# Reading a Two-Helix Binder on Acyl Carrier Protein, One Mutant at a Time

The target is acyl carrier protein from Cyanophyceae, a small protein that carries growing fatty acyl chains during fatty acid synthesis. The binder is a minibinder of 72 residues.

Target sequence: MIDEIKGLLEDVKGVPGFSKELSDSTNIIEDVKLDSLEMINFMLKIENELKVEIDFEQLEFSYFSSIKAFSEFLSKMKRLN

Starting binder sequence: GLREAIRDITRAIVEKLESAARTRAGYLARIKTDGSLEKEYREFELREIQELFNMLATRDRLIRELRAELAQ

Co-folded model of the target and the binder:
């Protein structure tokens, strides 16, 4: 799931090769610095392409502290068909 | 009722996103002449992200409540 998250971050930023700059420890808030529009687009891409339903009641900023932490949070979410 | 509340929060989310797009353009233009605004813009965007997540969480809760009501 980590590689998929990196690919979706590249798609959102619109910079070819951006995903190659990312590591498992990259902080999505502080290092990638998504703005509000990019963040919503990212969340939609996560749900549509990774087939998960994000429960926003469980979502906390701390889960963005690394791509690995965010991947672990997503692994707990309900799967979509 | 719950249907109206869900419609209202969804409209508020859309309006906030539309406002964010205008705010972004304004800040980006001004940052070119005053680099100190970059910190202010980032702080604003972090608050916007948190508020959007809160609104989505509220919408999720209302949808869950509506589903429970309809199952009765």
């Amino acid at each position: 799931m980590i590689d998929e998250i990196k690919g979706l971050l590249e798609d959102v930023k619109g910079v070819p090769g951006f995903s190659k700059e990312l590591s498992d420890s990259t902080n999505i808030i502080e290092d990638v610095k998504l703005d509000s529009l990019e963040m919503i687009n990212f969340m939609l891409k996560i749900e549509n392409e990774l087939k998960v339903e994000i429960d926003f009641e469980q979502l906390e900023f701390s889960y963005f502290s690394s791509i690995k932490a965010f991947s672990e949070f997503l692994s707990k979410m309900k799967r979509l068909n | 009722g719950l249907r109206e509340a869900i419609r209202d929060i969804t409209r508020a989310i859309v309006e906030k996103l539309e406002s964010a797009a205008r705010t972004r353009a304004g800040y980006l233009a001004r940052i070119k002449t005053d680099g100190s605004l970059e910190k202010e813009y980032r702080e604003f965007e972090l608050r916007e992200i948190q508020e959007l997540f809160n609104m989505l969480a509220t919408r999720d809760r209302l949808i869950r409540e509506l589903r429970a009501e309809l199952a009765q």

The site on the target combines a greasy surface with polar and charged neighbors. The greasy part includes Leu37, Met39, Ile40, Met43, Phe56, Leu59, Phe61 and Phe64. Close by lie Ser36 and the acidic residues Asp35, Glu38 and Glu57. The binder meets this site with two helices. Helix 1 contributes Leu17, Ala20 and Arg24, while helix 2 supplies most of the contacts, among them Arg42, Glu45, Ile49, Phe53 and Leu56.

Structures and outcomes alike are computed: the direction of every binding change below is a model's prediction, and no measurement has confirmed it. Each mutant is compared with the parent sequence, meaning the best design so far. Its swaps are carried forward only if it is predicted to bind better.

## 1. Glu48 to Asn and Leu56 to Ile

The binder bearing Glu48 to Asn and Leu56 to Ile is predicted to outperform the parent sequence, so both swaps are kept. Both positions are on helix 2. Residue 48 only grazes the target's Ser36 before and after, and residue 56 rests against Phe56 either way. Nearby, the binder's Phe53 gains contact with Ile40, while Ala20 and Asp60 lose contacts. These small shifts do not clearly explain the gain, and the two swaps cannot be separated.

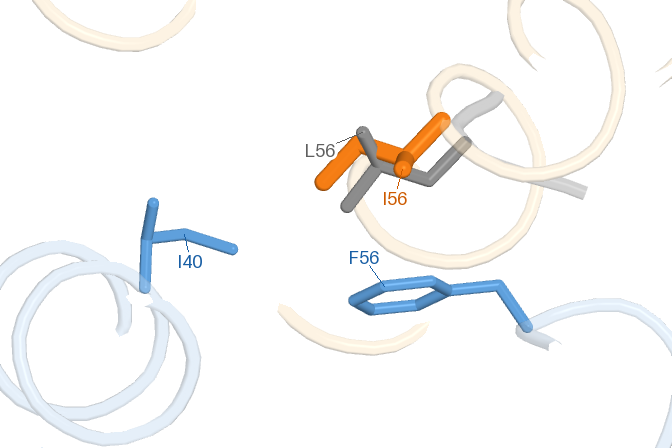
Leu56 to Ile on the binder, with the old side chain gray, the new one orange, and the target's Ile40 and Phe56 blue. Each close-up shows one of several predicted models, with close polar atoms joined by dashes; only those that persist from model to model count as bonds in the text.

## 2. Ile49 to Val and Gln50 to Arg

Were the binder to take on Ile49 to Val and Gln50 to Arg, the predicted result would be a loss of binding. The parent sequence stays as it was. On helix 2, Ile49 touches the target's Asp35, Ser36, Met39 and Phe61; Val49 keeps all but Asp35. Residue 50 lies against Phe61 in both versions. Valine is smaller than isoleucine, so it may fill this spot less well, though the Arg50 swap could share the blame.

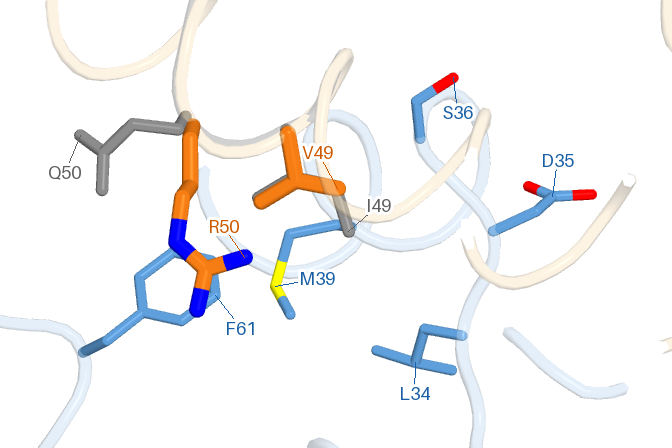
Ile49 to Val and Gln50 to Arg on the binder, near the target's Leu34, Asp35, Ser36, Met39 and Phe61.

## 3. Asp8 to Glu

Once the Asp8 to Glu mutant is adopted, the binder is expected to bind the target about as before, and the parent sequence is unchanged. Residue 8 sits on helix 1 and has no lasting contact with the target in either form. The swap also preserves the negative charge, so a neutral prediction is unsurprising.

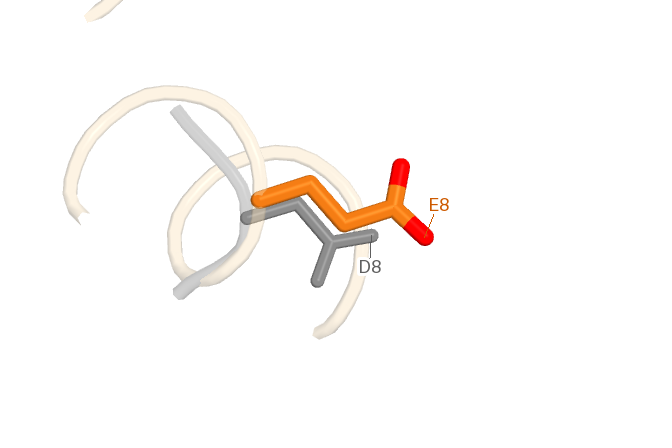
Asp8 to Glu on the binder, where no target residue is close enough to be drawn.

## 4. Arg42 to Tyr and Ile56 to Trp

The binder bearing Arg42 to Tyr and Ile56 to Trp is predicted to perform much like the parent sequence, and neither swap is kept. Arg42, on helix 2, hydrogen-bonds to the backbone of the target's Ile29 and Leu34 and lies against Lys33. Tyr42 merely brushes Ile29 and Glu30. Trp56, by contrast, adds Ile40 and Leu44 to the existing contact with Phe56. The larger greasy surface at 56 may offset what is lost at 42.

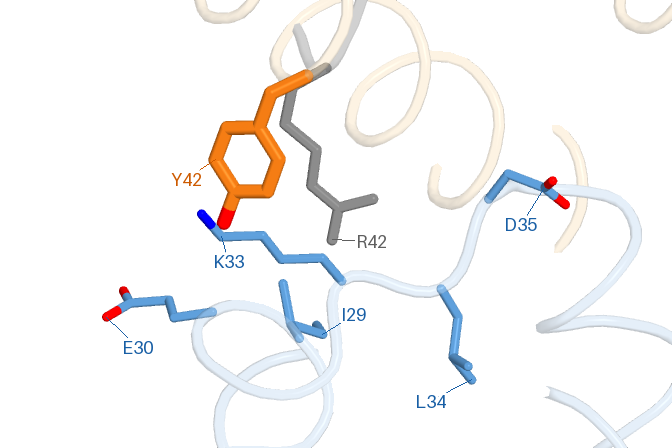
Arg42 to Tyr on the binder, near the target's Ile29, Glu30, Lys33, Leu34 and Asp35.

## 5. Glu45 to Arg and Leu52 to Ile

Were the binder to take on Glu45 to Arg and Leu52 to Ile, the predicted result would be a large loss of binding. The parent sequence stands. Glu45, on helix 2, hydrogen-bonds to Ser36 of the target, through both that residue's side chain and its backbone, despite sitting near the like-charged Asp35. Leu52 rests on Ile40. The model cannot place either replacement reliably, so the new contacts are unknown. Losing the links to Ser36 may matter, but the swap at 52 is a second possible cause.

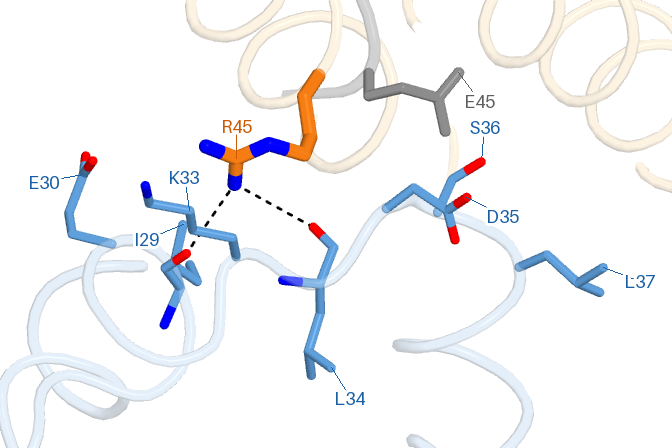
Glu45 to Arg on the binder, near the target's Ile29, Glu30, Lys33, Leu34, Asp35, Ser36 and Leu37.

## 6. Glu51 to Ile

Once the Glu51 to Ile mutant is adopted, the binder is predicted to hold the target about as well as before; the parent sequence remains in place. Residue 51 is on helix 2 but makes no stable contact with the target, whether as glutamate or isoleucine. Even a change from charged to greasy therefore has little at the interface to act on.

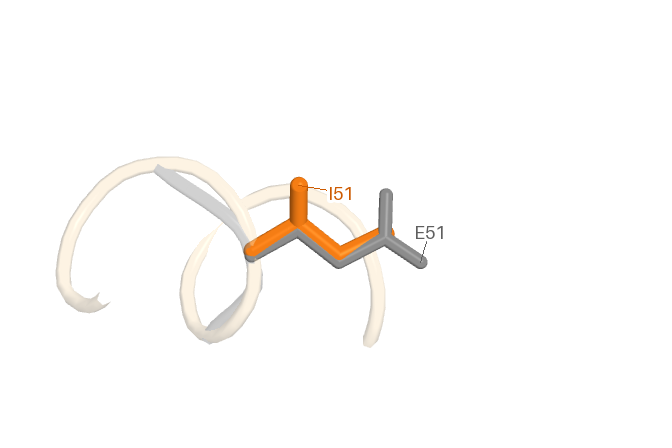
Glu51 to Ile on the binder, where no target residue is close enough to be drawn.

## 7. Ala21 to Leu and Arg64 to Phe

The binder bearing Ala21 to Leu and Arg64 to Phe is predicted to roughly match the parent sequence, which is retained. On helix 1, residue 21 only skims the target's Leu37 in both forms. On helix 2, Arg64 forms a salt bridge with Glu57, and the uncharged Phe64 has no steady contact. Leu17 gives up Leu37 and Ile40, while Leu46 picks up Ile29 and Phe61. These gains and losses may balance.

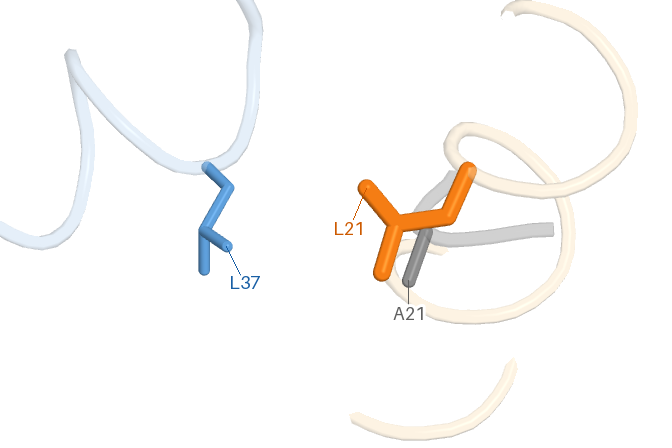
Ala21 to Leu on the binder, near the target's Leu37.

## 8. Asp60 to Lys and Arg67 to Lys

Were the binder to take on Asp60 to Lys and Arg67 to Lys, the predicted result would be an improvement in binding. Both swaps join the parent sequence. Asp60, on helix 2, has only marginal contact with the target's Ile54 and Phe56. Lys60 forms a salt bridge with Glu47 and lies against Phe56. A positive charge suits the acidic Glu47, which probably helps. Residue 67 has no steady target contact before or after, though its contribution is not tested separately.

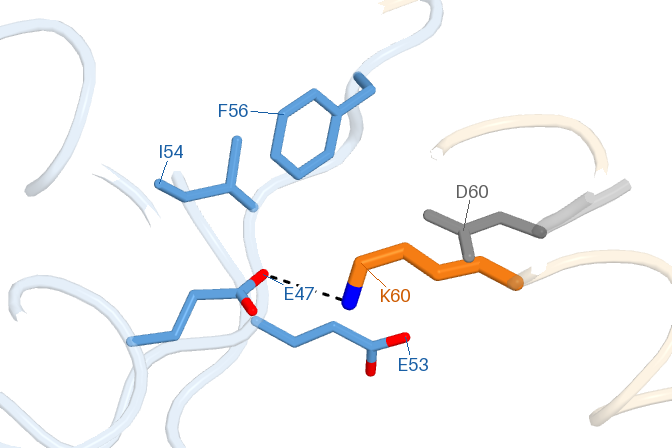
Asp60 to Lys on the binder, near the target's Glu47, Glu53, Ile54 and Phe56.

## 9. Arg42 to His and Glu45 to Lys

Once the Arg42 to His and Glu45 to Lys mutant is adopted, the binder is predicted to bind the target more loosely. The parent sequence is unchanged. His42 trades Arg42's contacts with Ile29, Lys33 and Leu34 for a hydrogen bond to Glu30. Lys45 stays near Asp35 and Ser36 but touches them only lightly, without Glu45's hydrogen bonds. Those missing bonds are a plausible cause, although the two swaps come as a pair.

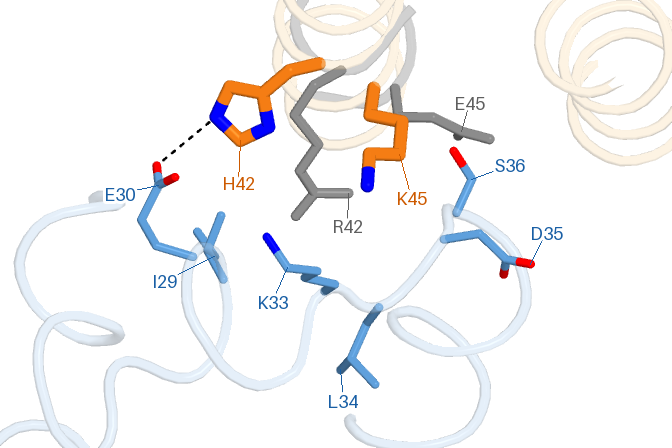
Arg42 to His and Glu45 to Lys on the binder, near the target's Ile29, Glu30, Lys33, Leu34, Asp35 and Ser36.

## 10. Ala20 to Leu and Asn48 to His

The binder bearing Ala20 to Leu and Asn48 to His is predicted to fall far short of the parent sequence, so neither swap is kept. Residue 20, on helix 1, has only slight contact with the target's Ser36 in either form. In the current parent, Asn48 hydrogen-bonds to Ser36; His48 has no steady contact, and Glu45 loses its bond to the Ser36 side chain too. Weaker polar contact with Ser36 may contribute, but the bulkier Leu20 cannot be ruled out.

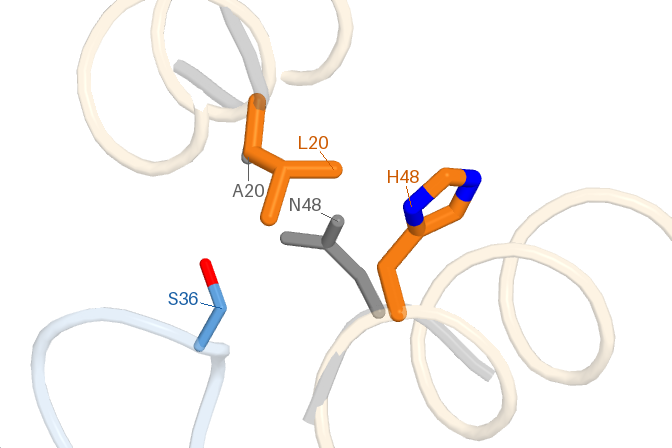
Ala20 to Leu and Asn48 to His on the binder, near the target's Ser36.

## 11. Arg42 to Asp and Lys60 to Ala

Were the binder to take on Arg42 to Asp and Lys60 to Ala, the predicted result would be essentially no change in binding. The parent sequence is kept. Asp42 gives up Arg42's backbone hydrogen bonds but forms a salt bridge with the target's Lys33. Ala60 loses both the salt bridge to Glu47 and the contact with Phe56. The new charge pairing at 42 may compensate for the loss at 60.

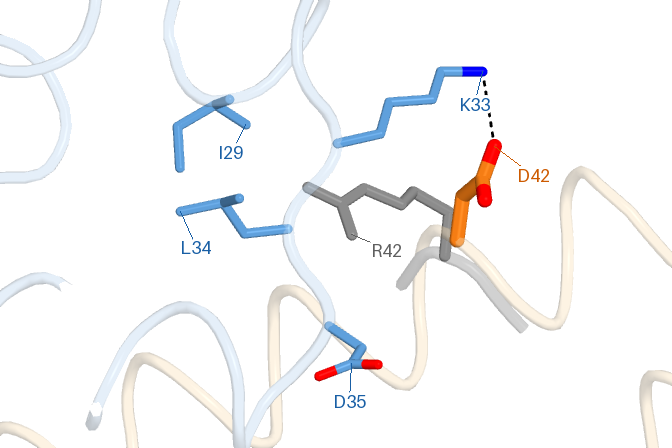
Arg42 to Asp on the binder, near the target's Ile29, Lys33, Leu34 and Asp35.

## 12. Thr23 to Val

Once the Thr23 to Val mutant is adopted, the binder is predicted to bind the target more tightly, and the swap enters the parent sequence. Residue 23 is on helix 1 and has no steady contact with the target as threonine or as valine. The interface therefore offers no explanation for the gain.

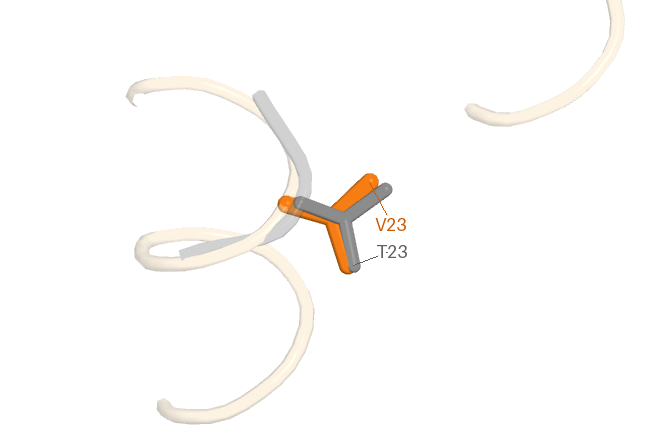
Thr23 to Val on the binder, where no target residue is close enough to be drawn.

## 13. Leu17 to His and Glu45 to His

The binder bearing Leu17 to His and Glu45 to His is predicted to do far worse than the parent sequence, which stays put. His17, on helix 1, keeps contact with the target's Leu37 and hydrogen-bonds to Ser36. His45 bonds to the backbone of Leu34 and still meets Asp35, but loses Glu45's bonds to Ser36. Arg24's salt bridge with Asp35 and Asn48's bond to Ser36 disappear as well. This broad loss of polar contacts may explain the drop, without showing which swap matters more.

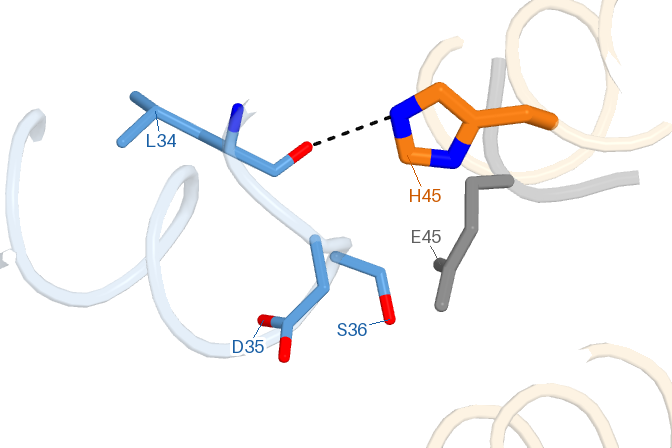
Glu45 to His on the binder, near the target's Leu34, Asp35 and Ser36.

## 14. Phe53 to Tyr

Were the binder to take on Phe53 to Tyr, the predicted result would be a severe loss of binding. The parent sequence is retained. Phe53, on helix 2, touches seven greasy target residues: Met39, Ile40, Met43, Phe56, Leu59, Phe61 and Phe64. Tyrosine is also aromatic but adds a polar hydroxyl, which probably suits such surroundings poorly. The model gives no reliable placement for Tyr53, so its actual contacts remain unknown.

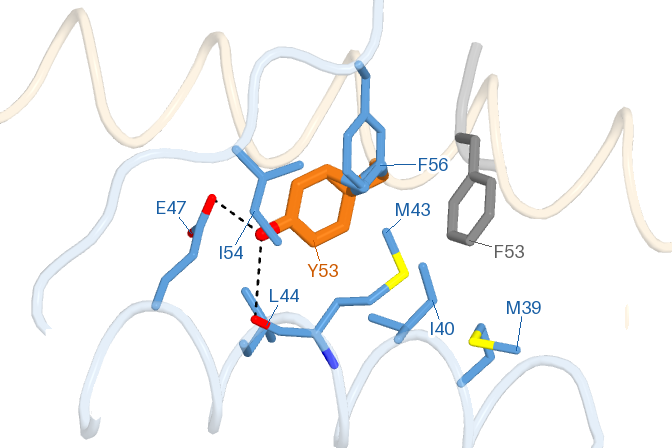
Phe53 to Tyr on the binder, near the target's Met39, Ile40, Met43, Leu44, Glu47, Ile54 and Phe56.

## 15. Leu17 to Val and Arg24 to Tyr

Once the Leu17 to Val and Arg24 to Tyr mutant is adopted, the binder is predicted to bind the target much more loosely, and the parent sequence is unchanged. Both residues are on helix 1. Val17 keeps contact with Leu37 but loses Ser36. Arg24 forms a salt bridge with Asp35, whereas Tyr24, which lacks the positive charge, has no steady contact. The lost charge pairing is a likely contributor, alongside the smaller side chain at 17.

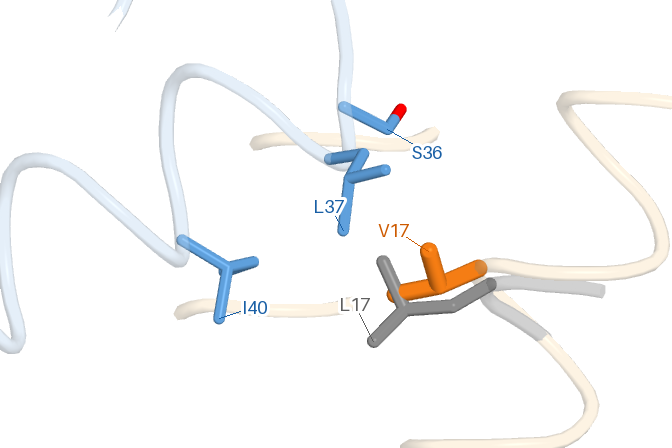
Leu17 to Val on the binder, near the target's Ser36, Leu37 and Ile40.

## 16. Leu46 to Ile

The binder bearing Leu46 to Ile is predicted to underperform the parent sequence, so the swap is dropped. On helix 2, Leu46 touches the target's Ile29; Ile46 keeps that contact and adds Phe61. Elsewhere, Leu17 loses Ser36 and Ile56 loses Ile40, while Asn48 and Ile49 gain contacts. With changes in both directions, the contacts do not explain the result.

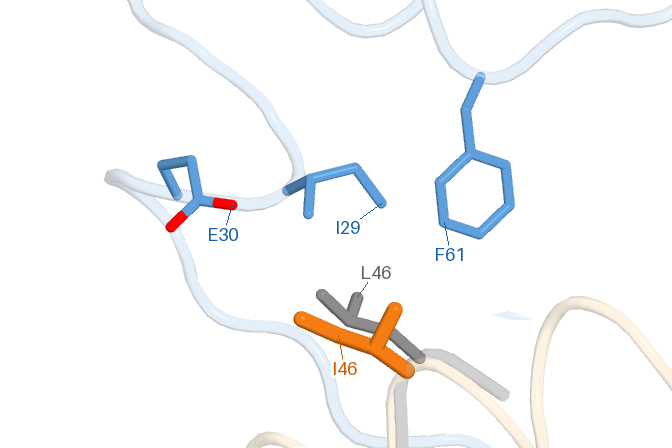
Leu46 to Ile on the binder, near the target's Ile29, Glu30 and Phe61.

## 17. Glu45 to Trp and Lys60 to Gly

Were the binder to take on Glu45 to Trp and Lys60 to Gly, the predicted result would be a large loss of binding. The parent sequence stands. Glu45 brings its hydrogen bonds to Ser36, and Lys60 its salt bridge to Glu47. Neither replacement is placed reliably by the model. Glycine has no side chain to pair with Glu47, and tryptophan cannot supply glutamate's charge, so both swaps may contribute.

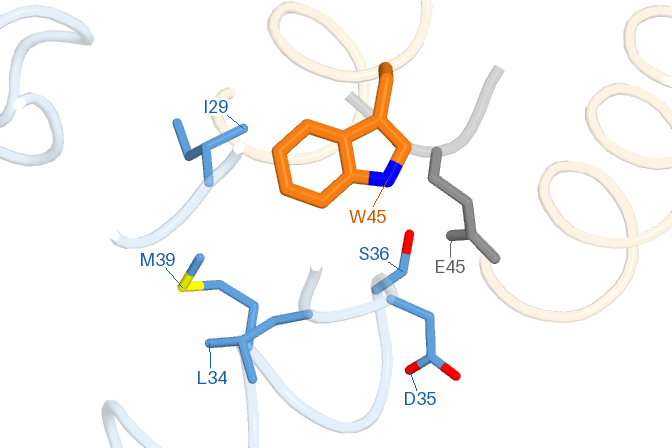
Glu45 to Trp on the binder, near the target's Ile29, Leu34, Asp35, Ser36 and Met39.

## The final design

The best design is the parent sequence as it stood after Thr23 to Val. Relative to the start, it also carries Glu48 to Asn, Leu56 to Ile, Asp60 to Lys and Arg67 to Lys. It is predicted to bind far better than the starting design.

Final binder sequence: GLREAIRDITRAIVEKLESAARVRAGYLARIKTDGSLEKEYREFELRNIQELFNMIATRKRLIRELKAELAQ

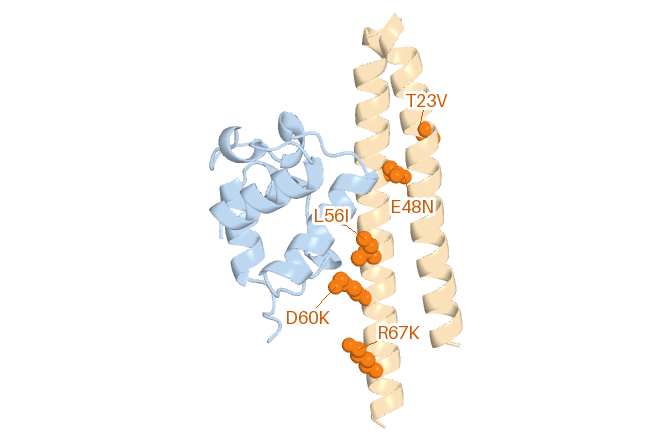
The whole final complex, with the target pale blue, the binder pale orange, and the side chains that differ from the start shown as orange spheres.

## What this target wants from a binder

The predictions favor a greasy core on helix 2, centered on Phe53. That position has the clearest lesson: tested alone, even the closely related tyrosine is predicted to be much worse. Position 46 favors leucine over isoleucine, also in a test on its own. Isoleucine looks preferable to valine at 49, though that comparison includes a second swap. Position 56 accepts isoleucine, and perhaps tryptophan.

Around this core, polar and charged side chains need to match their partners. Glutamate is favored at 45, where it bonds to the target's Ser36: arginine, lysine, histidine and tryptophan all accompany predicted losses, though always beside another swap. Asparagine at 48 can support the same contact. Arginine at 24 suits Asp35, and leucine at 17 suits Leu37, but neither has been tested alone. Lysine at 60 can pair with Glu47, yet its loss appears tolerable when Asp42 is introduced. Position 42 itself seems flexible.

Away from the interface, positions 8 and 51 tolerate the swaps tried, while valine at 23 is favored for reasons the contacts do not reveal. The predictions advise against adding polarity at 53, replacing Glu45, or assuming that a similar side chain, or an extra contact, will preserve binding.